Researcher: This site on a bacterial clan AA aspartic protease mixes charged and greasy side chains across its strands and loops. A nanobody must cover the hydrophobic parts without leaving buried polar groups unpartnered.

The target sequence is: MITGQVTANREAVIELEIVSQNQKIERVEAVIDTGFNGYLTLPSDLVNRLNLQLAGNRRATLGDGNTVVMDVYLAKVIWHGQEREVIVLQAEGGPLIGMSLLYGNRVILTIVNGGDVTIDPIL

The starting nanobody is: EVQLVESGGGLVQPGGSLTLSCAASGFTFSDSFMAWYRQAPGKKRELVAFINDDGSTNYMDSVKGRFTISRDNAKNSVYLQMNSLRAEDTAVYYCAAIILEPWIMSWGQGTLVTVSS

Predicted structure:
Amino acid sequence: MITGQVTANREAVIELEIVSQNQKIERVEAVIDTGFNGYLTLPSDLVNRLNLQLAGNRRATLGDGNTVVMDVYLAKVIWHGQEREVIVLQAEGGPLIGMSLLYGNRVILTIVNGGDVTIDPIL
Amino acid sequence: EVQLVESGGGLVQPGGSLTLSCAASGFTFSDSFMAWYRQAPGKKRELVAFINDDGSTNYMDSVKGRFTISRDNAKNSVYLQMNSLRAEDTAVYYCAAIILEPWIMSWGQGTLVTVSS
Repeated sequence: MITGQVTANREAVIELEIVSQNQKIERVEAVIDTGFNGYLTLPSDLVNRLNLQLAGNRRATLGDGNTVVMDVYLAKVIWHGQEREVIVLQAEGGPLIGMSLLYGNRVILTIVNGGDVTIDPIL
Repeated sequence: EVQLVESGGGLVQPGGSLTLSCAASGFTFSDSFMAWYRQAPGKKRELVAFINDDGSTNYMDSVKGRFTISRDNAKNSVYLQMNSLRAEDTAVYYCAAIILEPWIMSWGQGTLVTVSS
């Protein structure tokens, strides 16, 4: 069971363990985002500090018509005590956990300040 | 449904060569990133090589200059040419697809490569 808390900023947060390429584990605070269908986003400073393996790039067109390049990385996280390969999208802001990482789990949010967050495997 | 089927594994002597193949179906192959991972007995799975949708590639340091990843979008296939094989290259090799809608990884069942005298 993975646990976390709903914060005063009204975010559901867990501590996520990410494995760097030199096998060092870094713990980061990540926000659950059910509107994101990928695995994980990380800001550039974290991607660089973890020395993640670049997998490729994607161009995305923004609402203003400008294009940006979205870098894609491969990483490992500790998920329910086991290493799991994930795709990381580089995006500024705090780390986000998406539906692809949550898939196969029951997520319970008690949505009040200090409320519990629980993530239990259902497979 | 996504399917990845590896082939081409086998027994080879040190210094030898093998070509691994991975046939893909059930997704838009030309939009995907493709990768080879390997897992040696008693070790953690590790990224060997990847190729993005535009054909650009990257390799782990220990295989640079010996291994080449390539793709054929017309055949929905990805390949790993392995040259100058060493005993430490012995592992099960897995094909992986990084699919963009949704952003997920999908895995084949693996093909065994044994490098032995």

What holds them together?

Modeller: The structures and effects on binding all come from computational prediction, so they are plausible estimates and not measurements. Numbering runs sequentially along each chain, without an antibody scheme. In the binder's CDR3, Trp103 lies against target Gly38, Arg58, Val72, Ile87 and Leu89. Binder Phe33 and Leu100 also touch that arginine, and binder Asp53 forms a salt bridge with it. Framework Lys44 and Arg45 pair with target Glu83 and Glu85.

Researcher: Each mutant builds on the incumbent, the best binder so far. Which way does affinity move with asparagine 52 to tryptophan plus glutamate 101 to tyrosine?

Modeller: Sharply downward, in the prediction. Binder Asn52 in CDR2 originally skims target Ala55 to Asn57, and Glu101 in CDR3 grazes target Asn37. The mutant has no reliable placement, so contacts cannot tell us which aromatic is responsible.

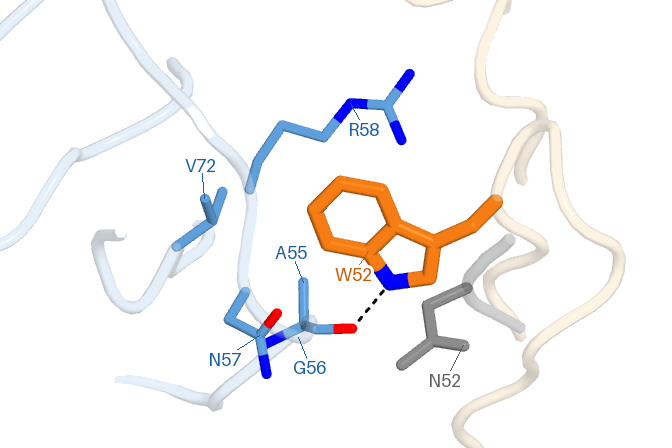
Asparagine 52 to tryptophan near target Ala55 to Arg58, with the old side chain gray, the new one orange and target residues blue. Each close-up shows one of several predicted models, with close polar atoms joined by dashes; the discussion ignores those that don't recur across predictions.

Researcher: Does asparagine 52 to tryptophan weaken or strengthen the grip when paired with serine 32 to aspartate?

Modeller: It weakens the predicted grip. Binder Trp52 hydrogen-bonds to the backbone of target Ala55 and leans on Gly56 and Arg58, while position 32 in CDR1, previously free, just reaches that arginine. However, binder Phe33, Trp103 and Met105 each lose some packing. The large ring may make its contacts at their expense.

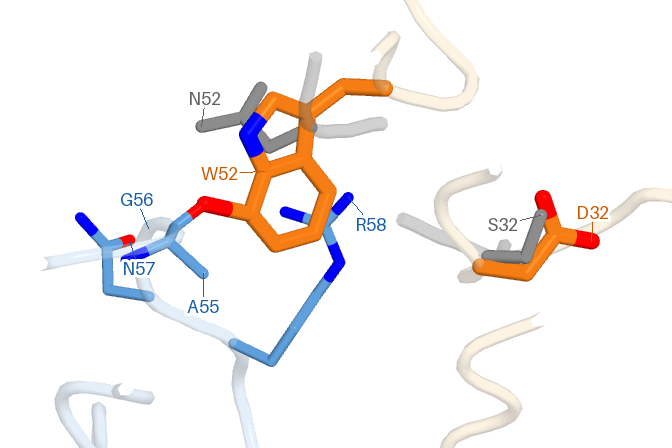
Asparagine 52 to tryptophan and serine 32 to aspartate, beside target Ala55 to Arg58.

Researcher: After asparagine 52 to tyrosine alone, does binding go down?

Modeller: Yes, predicted binding goes down, and no dependable pose emerges. Every mutant with an aromatic here has fared worse, suggesting that the small amide fits beside the target strand more easily than a ring.

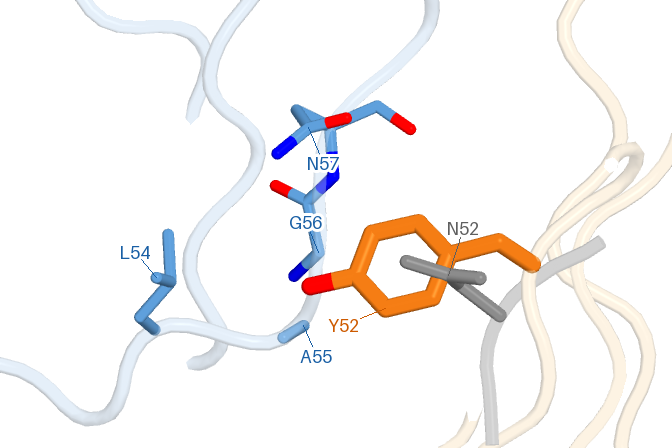
Asparagine 52 to tyrosine, with target Leu54 to Asn57.

Researcher: Where does affinity go with phenylalanine 33 to aspartate, leucine 100 to phenylalanine, glutamate 101 to serine and methionine 105 to leucine?

Modeller: Downward, as computed. In CDR1, Asp33 trades packing on target Arg58 and Val72 for a salt bridge to the arginine. Binder Phe100 now covers both residues, while Trp103 leaves them and Ser101 makes no lasting contact. Binder Leu105 gains target Leu74 but lacks methionine's backbone hydrogen bond to Tyr39. No single substitution can be blamed.

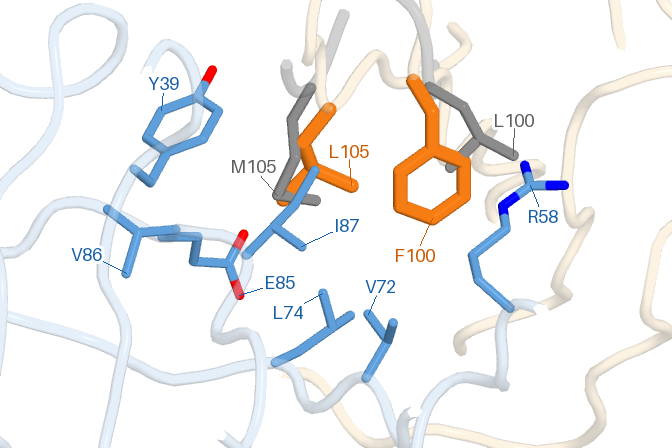
Methionine 105 to leucine and leucine 100 to phenylalanine, among target Tyr39, Arg58, Val72, Leu74 and Ile87.

Researcher: Does glutamate 101 to proline loosen or tighten the hold?

Modeller: Neither; the modelled hold is essentially unchanged. Proline gives up a faint contact with target Asn37, and binder Trp103 loses its packing on target Ile87 and its backbone hydrogen bond to Ser100, at no evident cost. The starting design remains the incumbent.

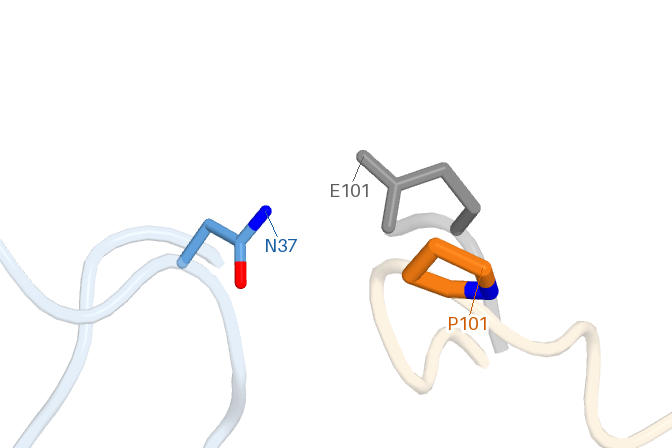
Glutamate 101 to proline, near target Asn37.

Researcher: Does binding fall after aspartate 31 to serine with methionine 105 to histidine?

Modeller: Yes, it is predicted to fall steeply, with no trustworthy pose. In the incumbent, binder Asp31 makes a backbone hydrogen bond to target Arg58, and Met105 lies along target Glu85, Val86 and Ile87. Polar histidine may suit that patch poorly, or removing an acid near arginine may hurt.

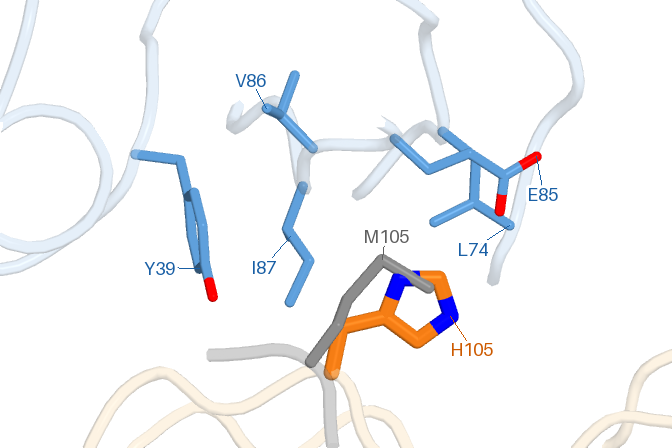
Methionine 105 to histidine, with target Tyr39, Leu74 and Glu85 to Ile87.

Researcher: In which direction do aspartate 31 to tyrosine and phenylalanine 50 to tyrosine move affinity?

Modeller: Nowhere; computed affinity stays put. Binder Tyr31 rests against target Arg58 in place of the hydrogen bond. In CDR2, Tyr50 extends its contact from target Ala55 to Leu54 and Gly56, and hydrogen-bonds to Asn57. The framework meanwhile loses its links to target Glu83 and Lys76, perhaps cancelling those gains. Neither substitution is kept.

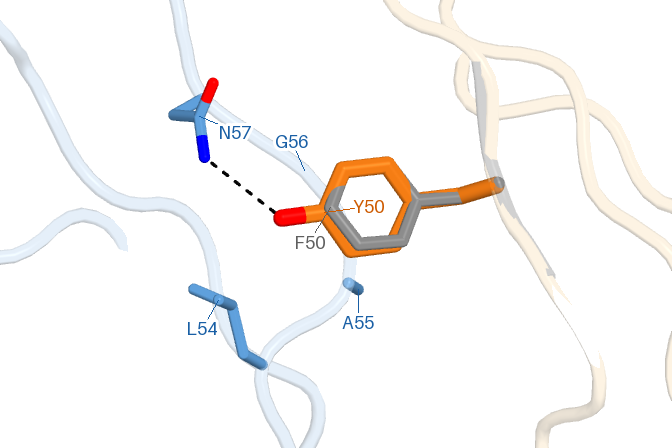
Phenylalanine 50 to tyrosine beside target Leu54 to Asn57, with the old binder laid onto the new pose.

Researcher: Is the grip weaker or stronger with serine 56 to aspartate and proline 102 to glycine?

Modeller: Stronger, by prediction, and this becomes the incumbent. Binder position 56 in CDR2 has no stable contact before or after. Gly102 only brushes target Asn37, where proline packed, and binder Asp31 exchanges its backbone hydrogen bond to target Arg58 for a salt bridge. A more flexible CDR3 or added negative charge could help, but the contacts do not settle it.

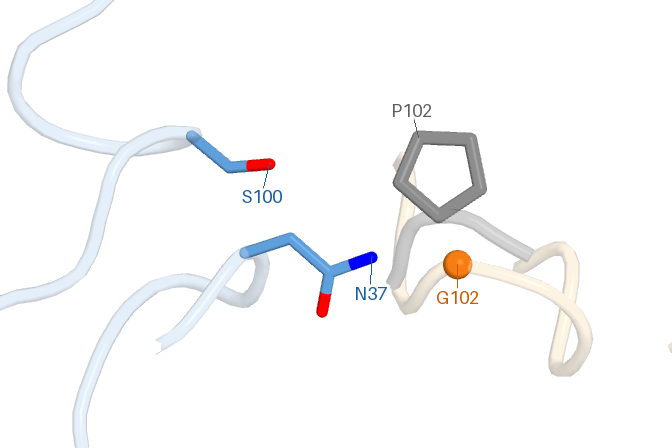
Proline 102 to glycine, near target Asn37 and Ser100.

Researcher: With leucine 100 to phenylalanine alone, does binding drop?

Modeller: No, predicted binding rises instead, and the substitution is carried forward. Leucine touched target Arg58, whereas phenylalanine reaches Val72 too. Binder Asp53 gains a salt bridge to that arginine as Asp31 returns to a backbone hydrogen bond. A flat ring plausibly covers arginine's broad side chain better. The same substitution appeared in an earlier losing mutant, so a group's result need not apply to each member.

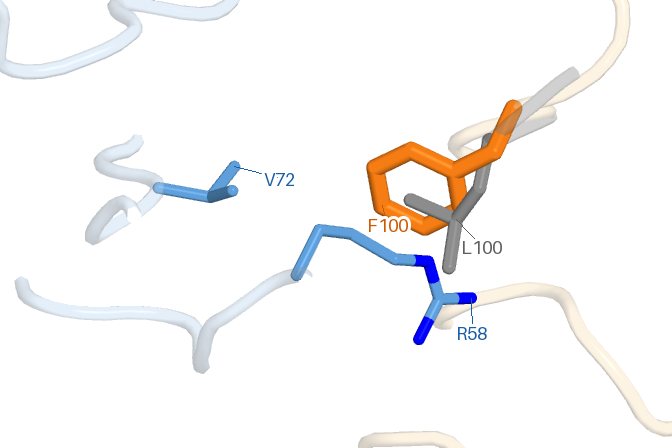
Leucine 100 to phenylalanine, with target Arg58 and Val72.

Researcher: How does affinity respond to phenylalanine 33 to leucine with isoleucine 98 to threonine?

Modeller: It moves far downward in the prediction. Binder Phe33 covered target Ala55, Gly56, Arg58 and Val72, while Ile98 in CDR3 met target Leu74 and Ile87. The mutant's placement is uncertain, so lost hydrophobic coverage is only a possible explanation.

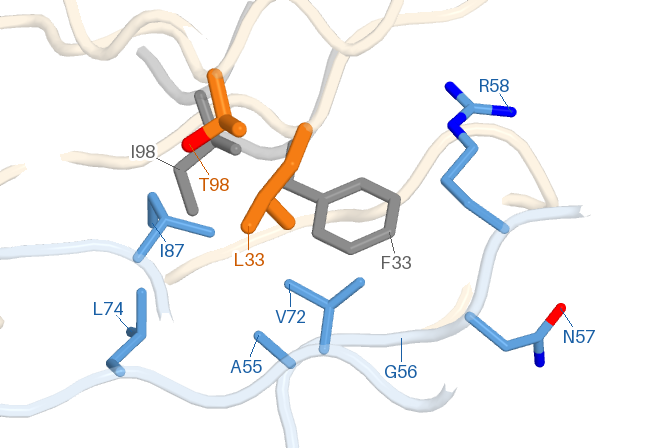
Phenylalanine 33 to leucine and isoleucine 98 to threonine, facing target Ala55 to Arg58, Val72, Leu74 and Ile87.

Researcher: Do aspartate 31 to lysine, aspartate 53 to threonine, isoleucine 98 to leucine and isoleucine 104 to leucine weaken or strengthen the grip?

Modeller: They greatly weaken the expected grip. Binder Leu98 retains target Leu74 and Ile87, and position 104 stays peripheral. But target Arg58 loses its bonds to both aspartates and now has a like-charged lysine nearby. That seems the likeliest cause, though binder Asn52 also loses a hydrogen bond to the backbone of target Ala55.

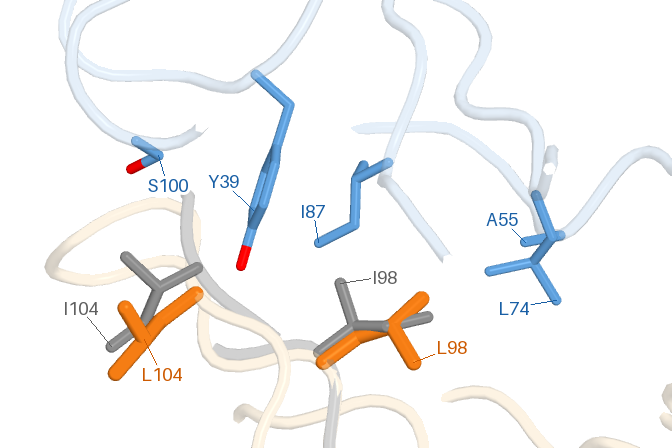
Isoleucines 98 and 104 to leucine, near target Tyr39, Leu74 and Ile87.

Researcher: Does binding decline after phenylalanine 33 to asparagine, glycine 55 to aspartate, isoleucine 104 to arginine and methionine 105 to leucine?

Modeller: No, modelled binding improves, and all four enter the incumbent. Binder Asn33 gives up the ring's wider packing but keeps target Gly56 and hydrogen-bonds to the backbone of Asn57, as suits an amide beside a strand. Binder Leu105 leaves target Tyr39 and gains Leu74, retaining Glu85 and Ile87. Binder Asp55 has no steady partner, and Arg104 hardly reaches the target. The whole pose shifts, so credit cannot be divided.

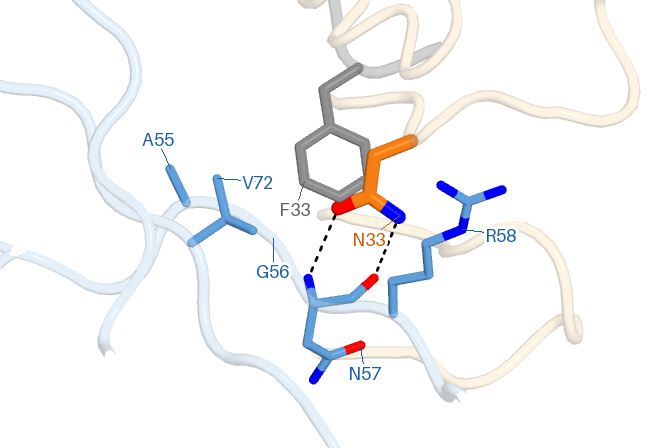
Phenylalanine 33 to asparagine, alongside target Ala55 to Arg58 and Val72.

Researcher: Which way does affinity go with asparagine 33 to glycine, phenylalanine 50 to asparagine, glycine 102 to aspartate and tryptophan 103 to serine?

Modeller: Steeply downward, as predicted. Binder Gly33 loses contact, Asn50 covers less of the target despite hydrogen-bonding to its Asn57, and Asp102 merely grazes target Tyr39. Binder Ser103 makes only glancing contacts where tryptophan packed broadly. Several supports disappear together.

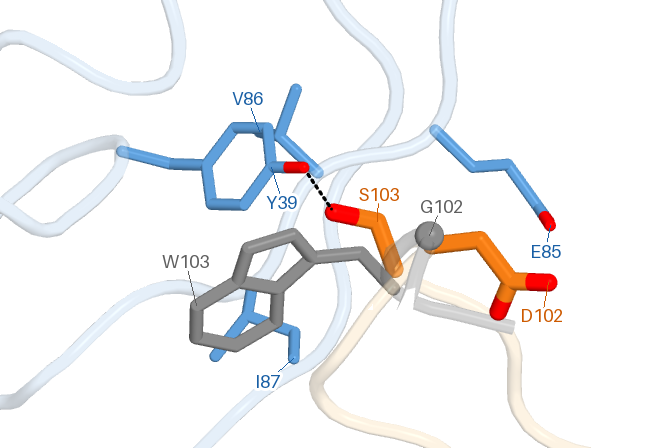
Tryptophan 103 to serine and glycine 102 to aspartate near target Tyr39 and Glu85 to Ile87, with the old binder laid onto the new pose.

Researcher: Does tryptophan 103 to serine by itself loosen or tighten the hold?

Modeller: It loosens the predicted hold severely. Tryptophan hydrogen-bonds to target Asn37 and spans Gly38, Tyr39, Ile87 and Leu89. Serine manages only packing and a backbone hydrogen bond with target Tyr39. This isolates position 103, and suggests that the large ring matters because it bridges the target's loop and hydrophobic strand.

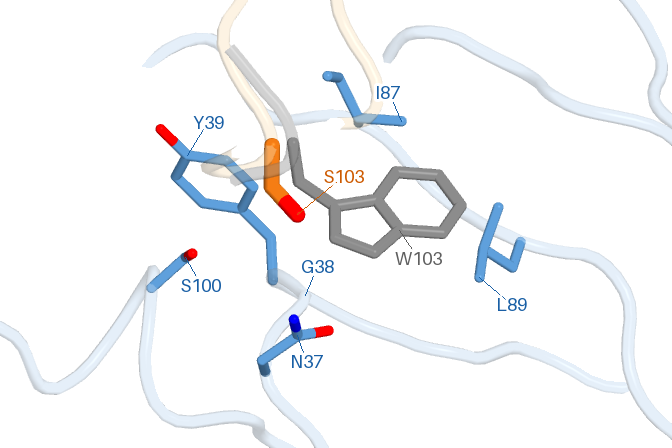
Tryptophan 103 to serine, among target Asn37 to Tyr39, Ile87 and Leu89.

Researcher: After aspartate 54 to glutamate, does binding go down?

Modeller: No, computed binding stays level, and the incumbent stands. Either acid at this CDR2 position forms a salt bridge with target Arg59, so the pairing apparently tolerates a longer side chain.

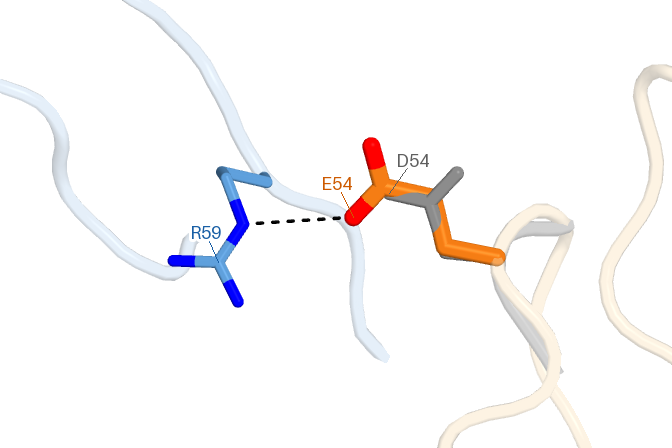
Aspartate 54 to glutamate, with target Arg59.

Researcher: Where does arginine 104 to tryptophan take affinity?

Modeller: Nowhere, according to the prediction, so arginine stays. Both side chains scarcely reach target Ile87. A large ring probably adds little when it has so little surface to cover.

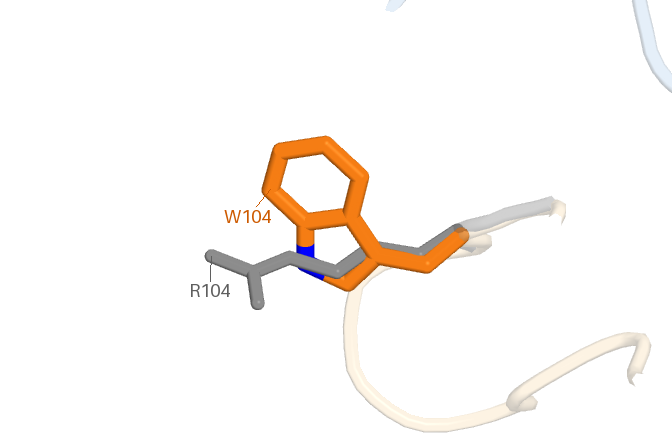
Arginine 104 to tryptophan, with no target residue close enough to draw.

Researcher: Does asparagine 58 to lysine in the binder weaken or strengthen the grip?

Modeller: Neither; the expected grip is about the same, and lysine is not kept. This CDR2 position goes from brushing target Leu54 to resting against it, but binder Trp103 loses its hydrogen bond to target Asn37 and its contact with Ile87. The changes may offset each other.

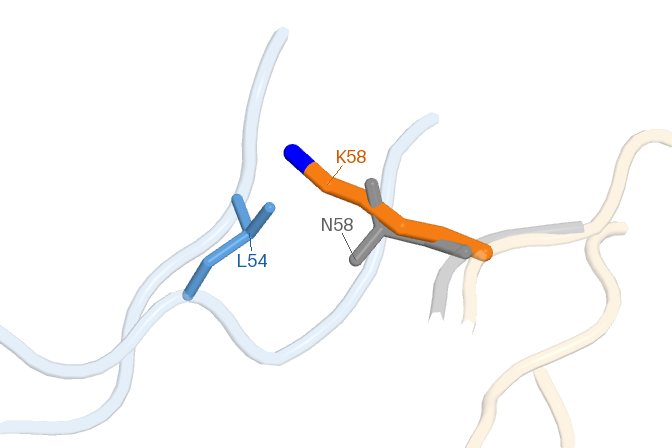
Asparagine 58 to lysine, beside target Leu54.

Researcher: Does binding fall with phenylalanine 100 to glycine?

Modeller: Yes, predicted binding falls a long way. Glycine hardly touches target Arg58, and binder Asp31 and Asp53 both lose their salt bridges to it. Binder Trp103 now contacts the arginine without making up the loss. The phenyl ring may therefore both cover that side chain and position it for the acids.

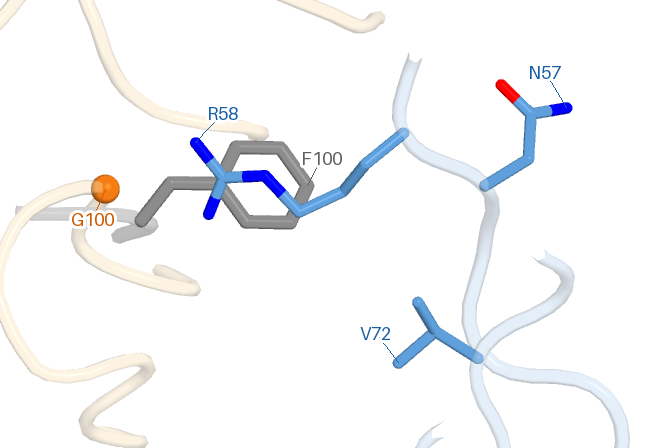
Phenylalanine 100 to glycine, near target Asn57, Arg58 and Val72.

Researcher: Which direction does affinity take with asparagine 33 to glutamate and arginine 104 to leucine?

Modeller: Far downward, as modelled. Local contacts do not explain it: binder Glu33 keeps those with target Gly56 and Asn57, and Leu104 remains marginal. Farther away, framework Lys44, Arg45 and Trp107 lose their links to target Gln21, Glu85 and Leu74, respectively. Since position 104 tolerated tryptophan, glutamate is the likelier cause, though it is not isolated.

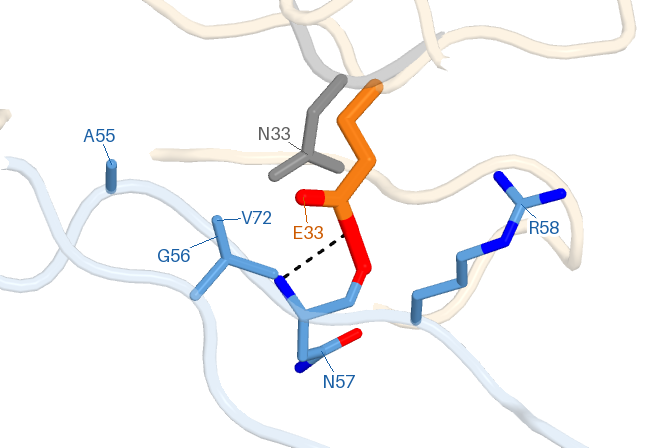
Asparagine 33 to glutamate, with target Ala55 to Arg58 and Val72.

Researcher: Which design is best overall?

Modeller: The incumbent, which is predicted to bind far better than the start and has a confidently modelled interface. It carries phenylalanine 33 to asparagine, glycine 55 to aspartate, serine 56 to aspartate, leucine 100 to phenylalanine, proline 102 to glycine, isoleucine 104 to arginine and methionine 105 to leucine.

Its sequence is: EVQLVESGGGLVQPGGSLTLSCAASGFTFSDSNMAWYRQAPGKKRELVAFINDDDDTNYMDSVKGRFTISRDNAKNSVYLQMNSLRAEDTAVYYCAAIIFEGWRLSWGQGTLVTVSS

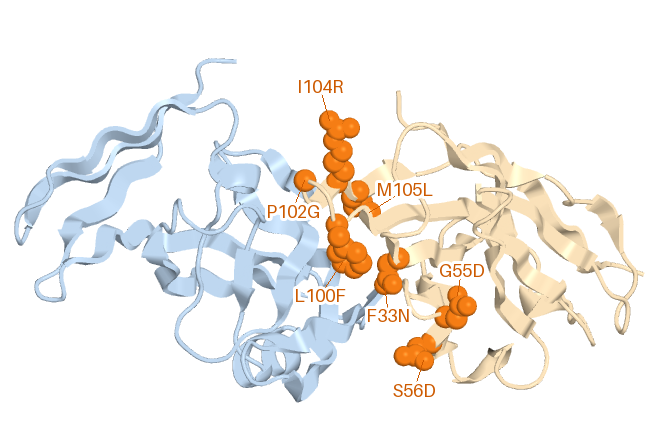
The final complex, with the target pale blue, the binder pale orange and side chains that differ from the start as orange spheres.

Researcher: What does this target want from a binder?

Modeller: Most clearly, the predictions favor two CDR3 aromatics, each supported by single substitutions: Phe100 on target Arg58, and Trp103 across target Asn37 to Tyr39, Ile87 and Leu89. They also favor acids around the arginines, with binder Asp31 and Asp53 at target Arg58, and binder Asp54 and Asp56 at target Arg59. Glutamate serves equally at binder position 54.

With less direct evidence, they favor aliphatic side chains at binder positions 98 and 105 around target Ile87, and binder Asn33, Phe50 and Asn52 along target Leu54 to Asn57, where the ring packs and the amides hydrogen-bond. Framework Arg45 supplies a positive partner for target Glu85.

In the binder, the predictions argue against tiny residues at 100 or 103, aromatics at 52 and, more tentatively, glutamate at 33 or removing the acids at 31 and 53 together. They favor adding a contact only when the interactions that already carry the interface survive.